# Side-chain swaps in an antibody against an Accumulibacter regulator

A lone tyrosine is the only aromatic residue at this largely helical site on a transcriptional regulator from Accumulibacter sp. The binder was an antibody Fv, numbered here sequentially along each chain. All structures were modeled, so every effect on binding is computed rather than measured.

Target sequence: MNWPSLIQDLIGSGLTQAQIAARVDTGQSHISELYRGGRKQPGWSLGERLISLHRERCGKTEQAAA

Starting antibody: VH: QVQLQESGPGLVKPSETLSLTCTVSGGSVSTRGVQWGWIRQPPGKGLEWIGSILSGGGTNYNPSLKSRVTISVDTSKNQFSLKMNSMTAADTAVYYCARTPEPDPGDDDNKGGGALAYWGQGTLVTVSS VL: QSALTQPPSVSGAPGQRVAISCTGSSANIGGGQGVHWYQQLPRTAPKLLIYGNSKRPSGVPDRFSGSQSGTSASLVITGLQPEDEADYFCQSYDAEGDVFVFGTGTKVTVL

Computed backbone of the complex, before any changes:
Amino acid sequence: MNWPSLIQDLIGSGLTQAQIAARVDTGQSHISELYRGGRKQPGWSLGERLISLHRERCGKTEQAAA
Amino acid sequence: QVQLQESGPGLVKPSETLSLTCTVSGGSVSTRGVQWGWIRQPPGKGLEWIGSILSGGGTNYNPSLKSRVTISVDTSKNQFSLKMNSMTAADTAVYYCARTPEPDPGDDDNKGGGALAYWGQGTLVTVSS
Amino acid sequence: QSALTQPPSVSGAPGQRVAISCTGSSANIGGGQGVHWYQQLPRTAPKLLIYGNSKRPSGVPDRFSGSQSGTSASLVITGLQPEDEADYFCQSYDAEGDVFVFGTGTKVTVL
Repeated sequence: MNWPSLIQDLIGSGLTQAQIAARVDTGQSHISELYRGGRKQPGWSLGERLISLHRERCGKTEQAAA
Repeated sequence: QVQLQESGPGLVKPSETLSLTCTVSGGSVSTRGVQWGWIRQPPGKGLEWIGSILSGGGTNYNPSLKSRVTISVDTSKNQFSLKMNSMTAADTAVYYCARTPEPDPGDDDNKGGGALAYWGQGTLVTVSS
Repeated sequence: QSALTQPPSVSGAPGQRVAISCTGSSANIGGGQGVHWYQQLPRTAPKLLIYGNSKRPSGVPDRFSGSQSGTSASLVITGLQPEDEADYFCQSYDAEGDVFVFGTGTKVTVL
């Protein structure tokens, strides 16, 4: 999963990092780490919530899964 | 440098469908994290956002127009398109394509999202019998 | 609110300061995303002038500045010059519609 690219898509859709964090029930600093960190991984529950938000905002294809 | 150019007919008859294409050069329509948008401006009036599409196919449409608007991407031609059904004289306007900037991971507040940094030159579409 | 409210026109003499207001709601300007501003010279496409409330793209003179407070935003032009005569539009994300909305537009006249 390419978490930086998933976060980049969400920001591009019009959300701030703080808004992403609120939507997926986590801290903004955690979103910042995933966006900047390259190899950082969310827990599976947070990862699922991020993927679901990405599908809702950015389209039907899960490009972050590739 | 990314450049955008609208193309399509300048004259459309009432009730017919408008079809416009925006050709992207100096960049890819598949670029992640940017919105590809359509905006219009009736002569002498303000700007109206029509809608946008992300590379993954996610669309957002102006609620007042969404029943008759479709925005799509053609990656093989590096283009994105607008179709608008049931045109009336009130739809006479200059139509612009535009793109947002790529998000910057170094930007802590990300308050620049949705800004339209790149614009085409615009194409006048007149709806007349 | 379907559009952000701007005064229809403002004017100033060369060298003067003008300010353009952009009034919205908690669903848009007040919702924590940035306000963007566009300059549209006669018969041209809009040009991004200010983004993220106060940031200037490369090539935009520092006599243009932006700010946001509460549910309103402001564009200020200092040292007004004849080439600043144009239409100016604000823009914000609107969370109620999940869409971007433009302001009604302001014509700046240089006297």

## Heavy-chain Pro105 to Gly

The starting antibody had no reliable placement on the target, leaving Pro105 in CDR-H3 without assignable partners. Glycine was predicted to be neutral. Loosening the backbone did not settle the complex, and proline stayed.

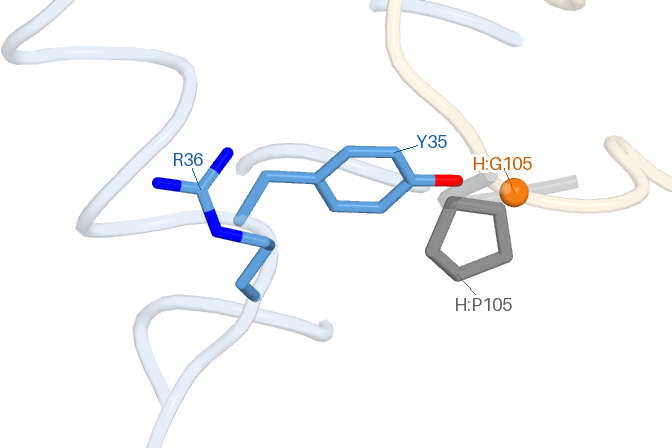
Heavy-chain Pro105 to Gly near target Tyr35 and Arg36, with the old side chain gray, the new one orange and target residues blue. These views use one predicted model apiece and draw its polar contacts as dashes; the text goes by what most predictions agree on, which may be fewer bonds.

## Heavy-chain Leu54 to Ile

Leu54 in CDR-H2 likewise had no trustworthy contacts. Moving its branch closer to the backbone left predicted binding unchanged. The orientation remained uncertain, and leucine was retained.

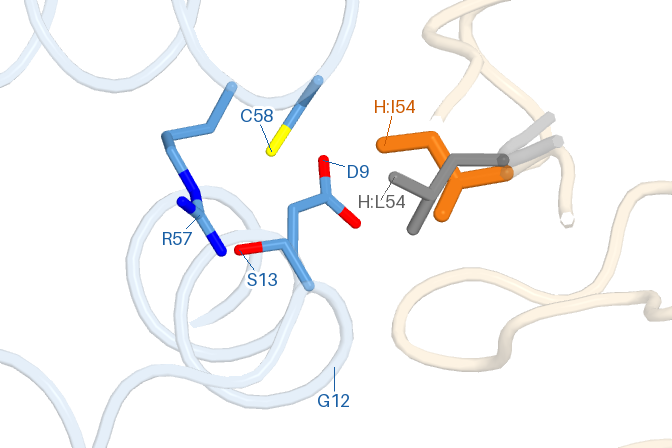
Heavy-chain Leu54 to Ile beside target Asp9, Gly12, Ser13, Arg57 and Cys58.

## Heavy-chain Asp109 to Thr

This swap removed a charge from CDR-H3, where Asp109 had no defined partner. It was predicted to be neutral and was not kept. Threonine grazed target Thr16, apparently too lightly to matter.

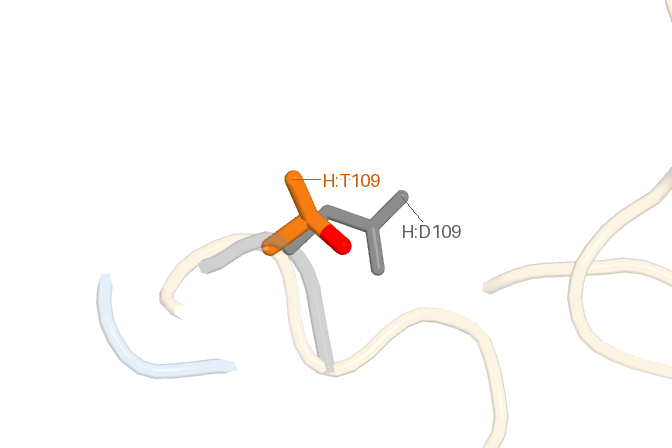
Heavy-chain Asp109 to Thr, with no target residue near enough to draw.

## Heavy-chain Asn110 to Val

Neighboring Asn110, also unplaced, became a hydrophobic valine. Predicted binding held level. The complex was still unresolved, so the starting antibody remained the working design.

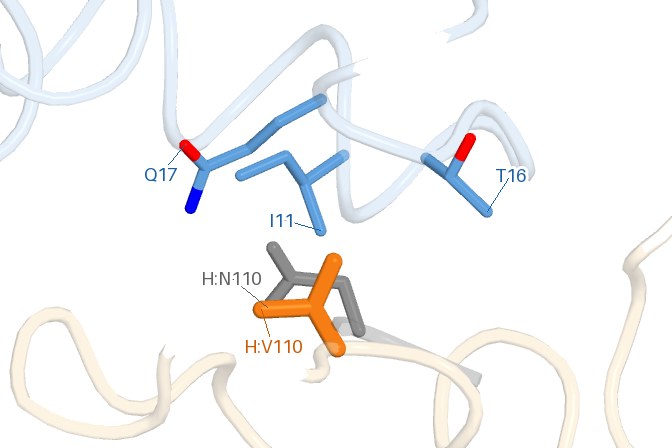
Heavy-chain Asn110 to Val near target Ile11, Thr16 and Gln17.

## Heavy-chain Gly33 to Gln

Gly33 in CDR-H1, with no established contacts, acquired a polar side chain. The result was a predicted loss, and glycine stayed. With neither version docked convincingly, contacts could not explain the difference.

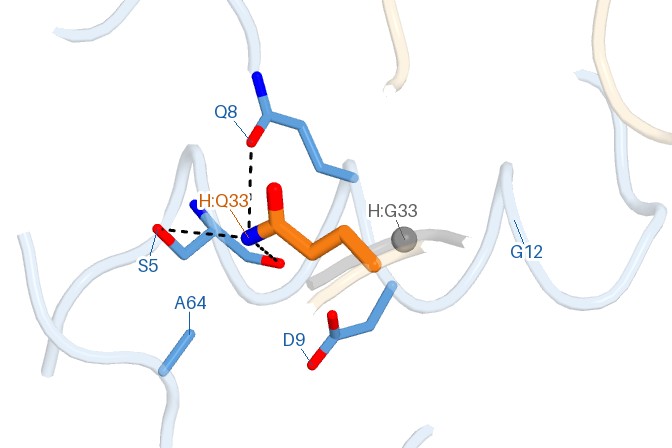
Heavy-chain Gly33 to Gln near target Ser5, Gln8, Asp9 and Gly12.

## Heavy-chain Gly58 to Arg

A long, positive side chain replaced Gly58 in CDR-H2, which had no known partner. This brought a large predicted gain and became the working design.

The antibody now had a defined position, with arginine hydrogen-bonded to the backbone of target Glu56. That residue lies near a helix's C-terminal end, where exposed carbonyl oxygens suit a positively charged donor. Arginine probably supplied an anchor there.

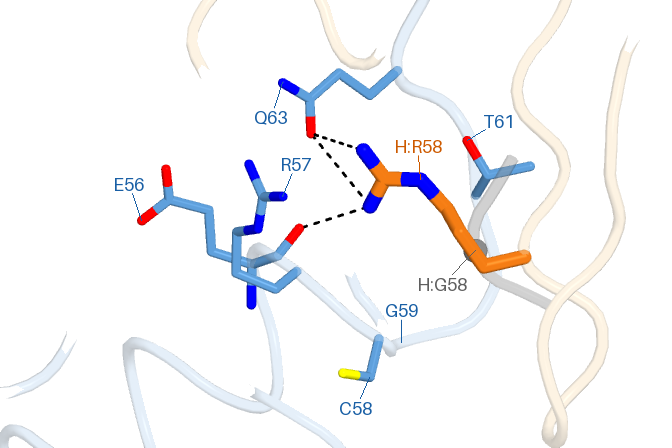
Heavy-chain Gly58 to Arg beside target Glu56, Arg57, Cys58 and Gly59.

## Heavy-chain Asp104 to Ser

Asp104 in CDR-H3 only brushed target Tyr35. The serine design was predicted to bind more tightly and was carried forward.

The backbone of Ser104 hydrogen-bonded to target Tyr35, and that of heavy-chain Pro103 to target Gln8. Meanwhile, heavy-chain Arg32 and Asp108 lost backbone bonds to target Gln8 and Gln28, respectively. A smaller, uncharged residue may have let the loop settle more favorably.

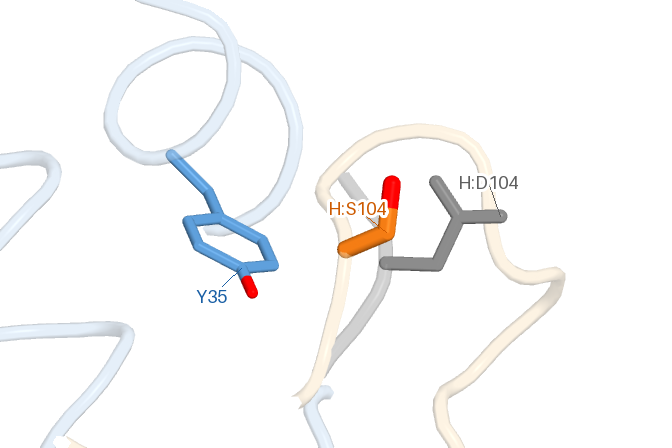
Heavy-chain Asp104 to Ser beside target Tyr35.

## Heavy-chain Gly33 to Tyr

Gly33 now lay lightly against target Gln8, Asp9 and Gly12. Tyrosine was predicted to diminish binding sharply and was discarded. The antibody lost its defined placement. Together with the glutamine result, this suggested little room for a side chain, or a backbone shape requiring glycine.

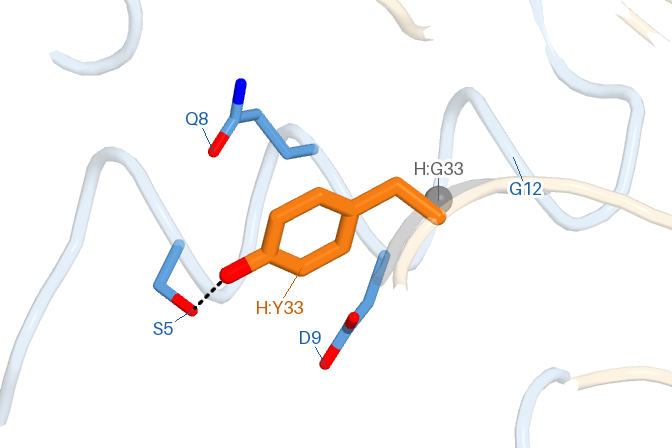
Heavy-chain Gly33 to Tyr beside target Ser5, Gln8, Asp9 and Gly12.

## Light-chain Ala95 to Val

Ala95 in CDR-L3 skimmed target Gly14, Leu15, Gln19, Arg23 and Arg57. Valine was predicted to boost binding and joined the working design.

It nestled against target Gly14 and Leu15, while its backbone hydrogen-bonded to target Arg57. Heavy-chain Thr59 also gained a bond to target Gln63. The extra methyl groups likely filled space that alanine had left open.

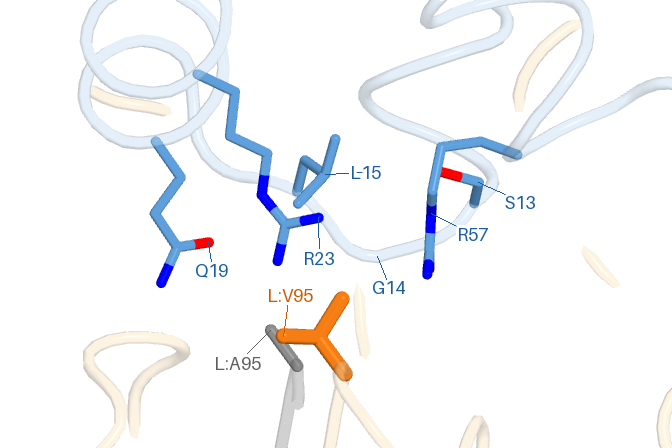
Light-chain Ala95 to Val near target Gly14, Leu15 and Arg57.

## Heavy-chain Leu54 to Val

Leu54 by now rested on target Ser13. With valine, the antibody was predicted to bind more weakly, so leucine stayed.

Valine only grazed target Ser13 and Arg57. Heavy-chain Arg58 lost its bonds to the backbone of target Arg57 and Gly59, and light-chain Val95 its bond to target Arg57. New bonds from heavy-chain Gln35 and light-chain Gln33 to the target backbone apparently did not compensate. The shorter side chain may have shifted the whole fit.

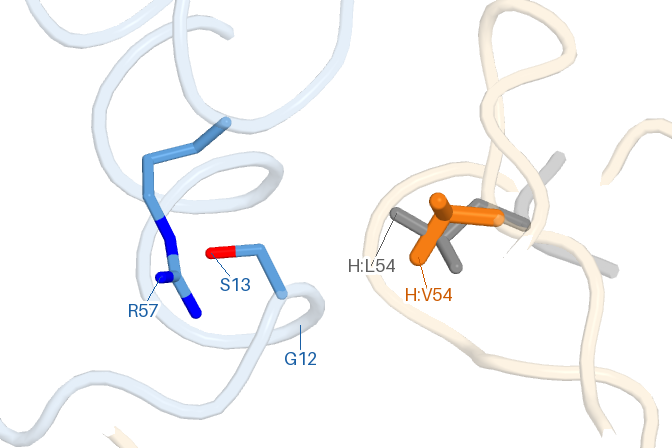
Heavy-chain Leu54 to Val beside target Gly12, Ser13 and Arg57.

## Heavy-chain Arg58 to Gln

In the working design, Arg58 hydrogen-bonded to the backbone of target Glu56, Arg57 and Gly59 and lay against target Arg57 and Cys58. Glutamine was predicted to be deleterious and was dropped.

It kept only the packing against target Cys58. The bond between heavy-chain Thr59 and target Gln63 also vanished, while light-chain Gln33 reached the backbone of target Gly14. A shorter, neutral donor seemed unable to span those carbonyls.

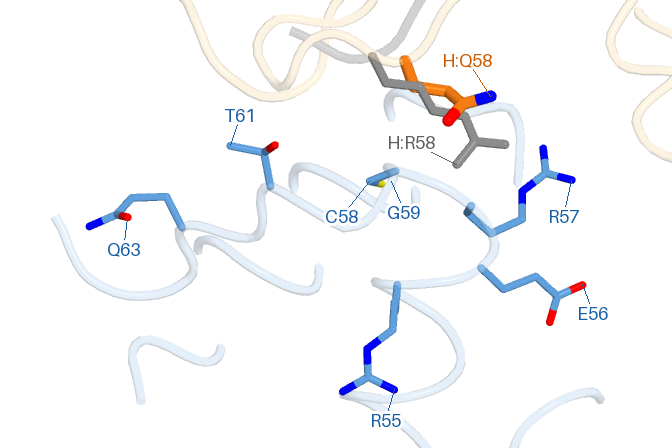
Heavy-chain Arg58 to Gln near target Glu56, Arg57, Cys58 and Gly59.

## Heavy-chain Arg58 to Glu

This swap reversed the charge of the arginine bonded to the target's helix end. A large predicted loss followed, and arginine was retained.

The contacts matched glutamine's, including packing on target Cys58, so they did not explain the steeper drop. Charge plausibly did, since a carboxylate would be repelled by the carbonyl oxygens.

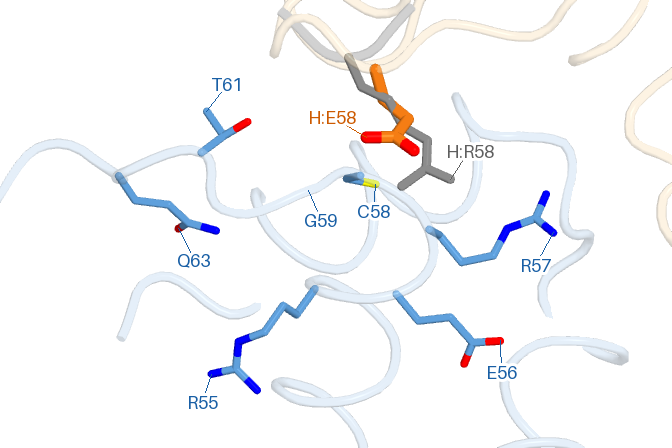
Heavy-chain Arg58 to Glu near target Glu56, Arg57, Cys58 and Gly59.

## Heavy-chain Leu54 to Met

A flexible methionine replaced the leucine resting on target Ser13. Predicted binding was essentially unchanged, and the swap was not adopted.

Methionine covered target Gly12 as well as Ser13, though heavy-chain Thr59 lost its bond to target Gln63. Set beside valine and, less certainly, isoleucine, this suggested that roughly leucine's bulk was sufficient.

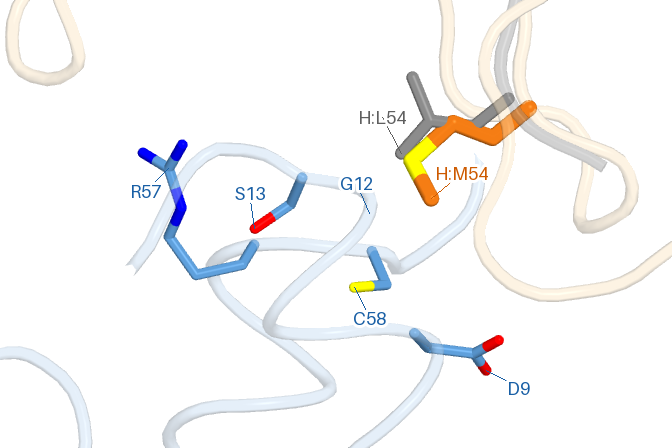
Heavy-chain Leu54 to Met beside target Gly12, Ser13 and Arg57.

## Heavy-chain Gly106 to Asp

Gly106 in CDR-H3 made no persistent contact with the target. Aspartate was predicted to be neutral, so glycine remained.

The new side chain formed a salt bridge with target Arg36. Heavy-chain Pro105 and light-chain Gln33 gained hydrogen bonds, while heavy-chain Thr59 lost its own. An exposed ion pair may only repay the cost of shedding water.

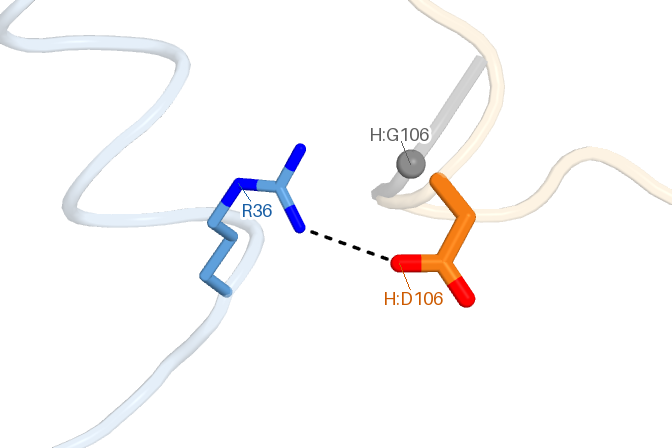
Heavy-chain Gly106 to Asp beside target Arg36.

## Heavy-chain Gly56 to Leu

Gly56 in CDR-H2 made glancing contact with target Lys60. Leucine produced no predicted change and was set aside.

It brushed target Asp9, His54, Cys58 and Lys60, and the heavy-chain Thr59 bond was again absent. There seemed to be room here, but no snug pocket.

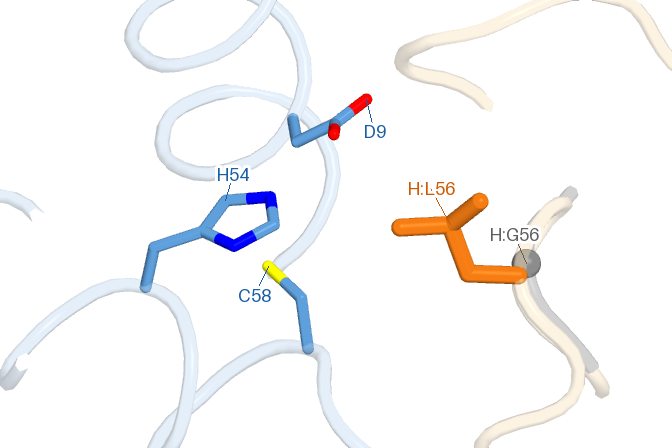
Heavy-chain Gly56 to Leu near target Asp9, His54 and Cys58.

## Heavy-chain Arg58 to Leu

Here a hydrocarbon side chain replaced the arginine that bonded to the backbone around target Arg57. The design was predicted to bind far more weakly, and arginine stayed.

Leucine merely leaned on target Gly59, and heavy-chain Thr59 let go of target Gln63. Like glutamate, leucine has no side-chain donor, which may explain why both fared worse than glutamine.

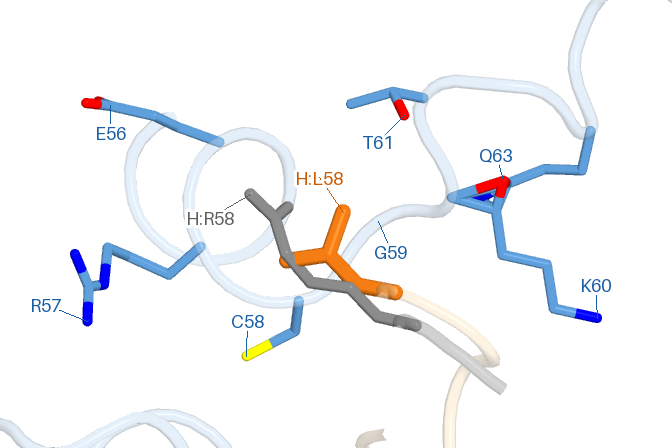
Heavy-chain Arg58 to Leu near target Glu56, Arg57, Cys58 and Gly59.

## Heavy-chain Pro103 to Leu

Pro103 in CDR-H3 packed against target Gln8 and Ile11, with backbone bonds to target Gln8 and Tyr35. Leucine was predicted to diminish binding and was not kept.

It preserved those bonds and the Ile11 contact but no longer packed on target Gln8. Heavy-chain Ser104 and Thr59 lost their bonds to target Tyr35 and Gln63, respectively. Proline's ring probably braced the loop.

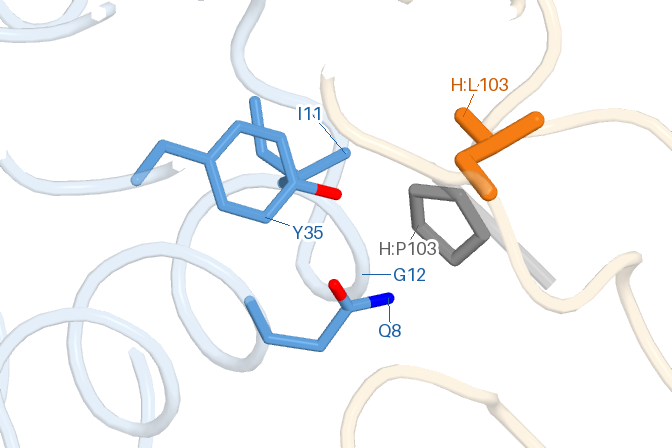
Heavy-chain Pro103 to Leu beside target Gln8, Ile11, Gly12 and Tyr35.

## Heavy-chain Arg32 to Asn

Arg32 in CDR-H1 lay across target Ser5 and formed a salt bridge with target Asp9. Asparagine gave a predicted loss, leaving the working design intact.

It hydrogen-bonded to both residues and, through its backbone, to target Gln8, while the heavy-chain Thr59 bond disappeared. Neutral bonds apparently could not replace arginine's charge and reach.

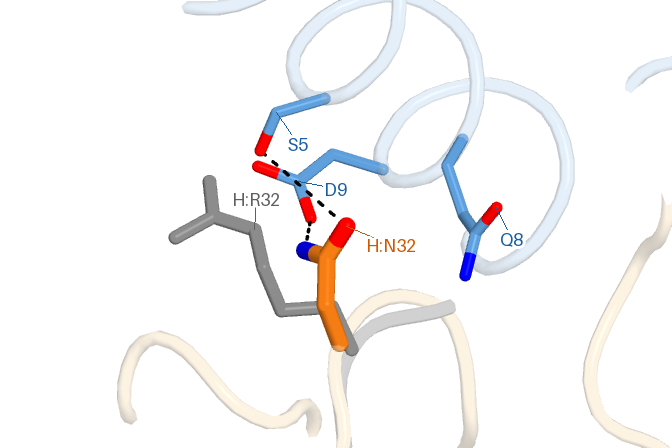
Heavy-chain Arg32 to Asn beside target Ser5, Gln8 and Asp9.

## The resulting antibody

The best design combined heavy-chain Gly58 to Arg and Asp104 to Ser with light-chain Ala95 to Val. It was predicted to bind far more tightly than the start, although its modeled interface was only moderately confident.

Final antibody: VH: QVQLQESGPGLVKPSETLSLTCTVSGGSVSTRGVQWGWIRQPPGKGLEWIGSILSGGRTNYNPSLKSRVTISVDTSKNQFSLKMNSMTAADTAVYYCARTPEPSPGDDDNKGGGALAYWGQGTLVTVSS VL: QSALTQPPSVSGAPGQRVAISCTGSSANIGGGQGVHWYQQLPRTAPKLLIYGNSKRPSGVPDRFSGSQSGTSASLVITGLQPEDEADYFCQSYDVEGDVFVFGTGTKVTVL

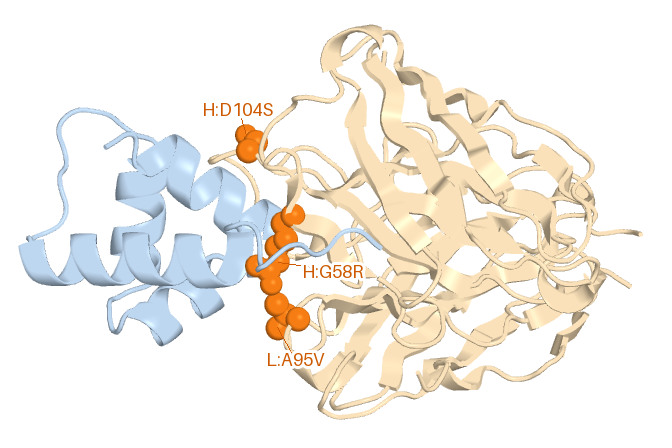
The final complex, with the target pale blue, the antibody pale orange and the changed side chains as orange spheres.

## What this target wants

The predictions favored, above all, a long, positive donor at heavy-chain position 58, facing the backbone of target Glu56, Arg57 and Gly59. They also favored heavy-chain Arg32 opposite target Asp9, leucine-sized bulk at heavy-chain position 54 over target Ser13, and light-chain Val95 against target Gly14 and Leu15. In CDR-H3, rigid Pro103 and small, neutral Ser104 suited the surface around target Gln8, Ile11 and Tyr35. Light-chain Glu96 and Asp98 formed salt bridges with target Arg23 and Arg57, respectively, but were never varied.

The models argued against large side chains at heavy-chain position 33, shortening heavy-chain Leu54, and replacing either interface arginine, especially Arg58 with an acidic or hydrophobic residue. Extra contacts at heavy-chain positions 56 and 106, even a salt bridge, brought no predicted gain.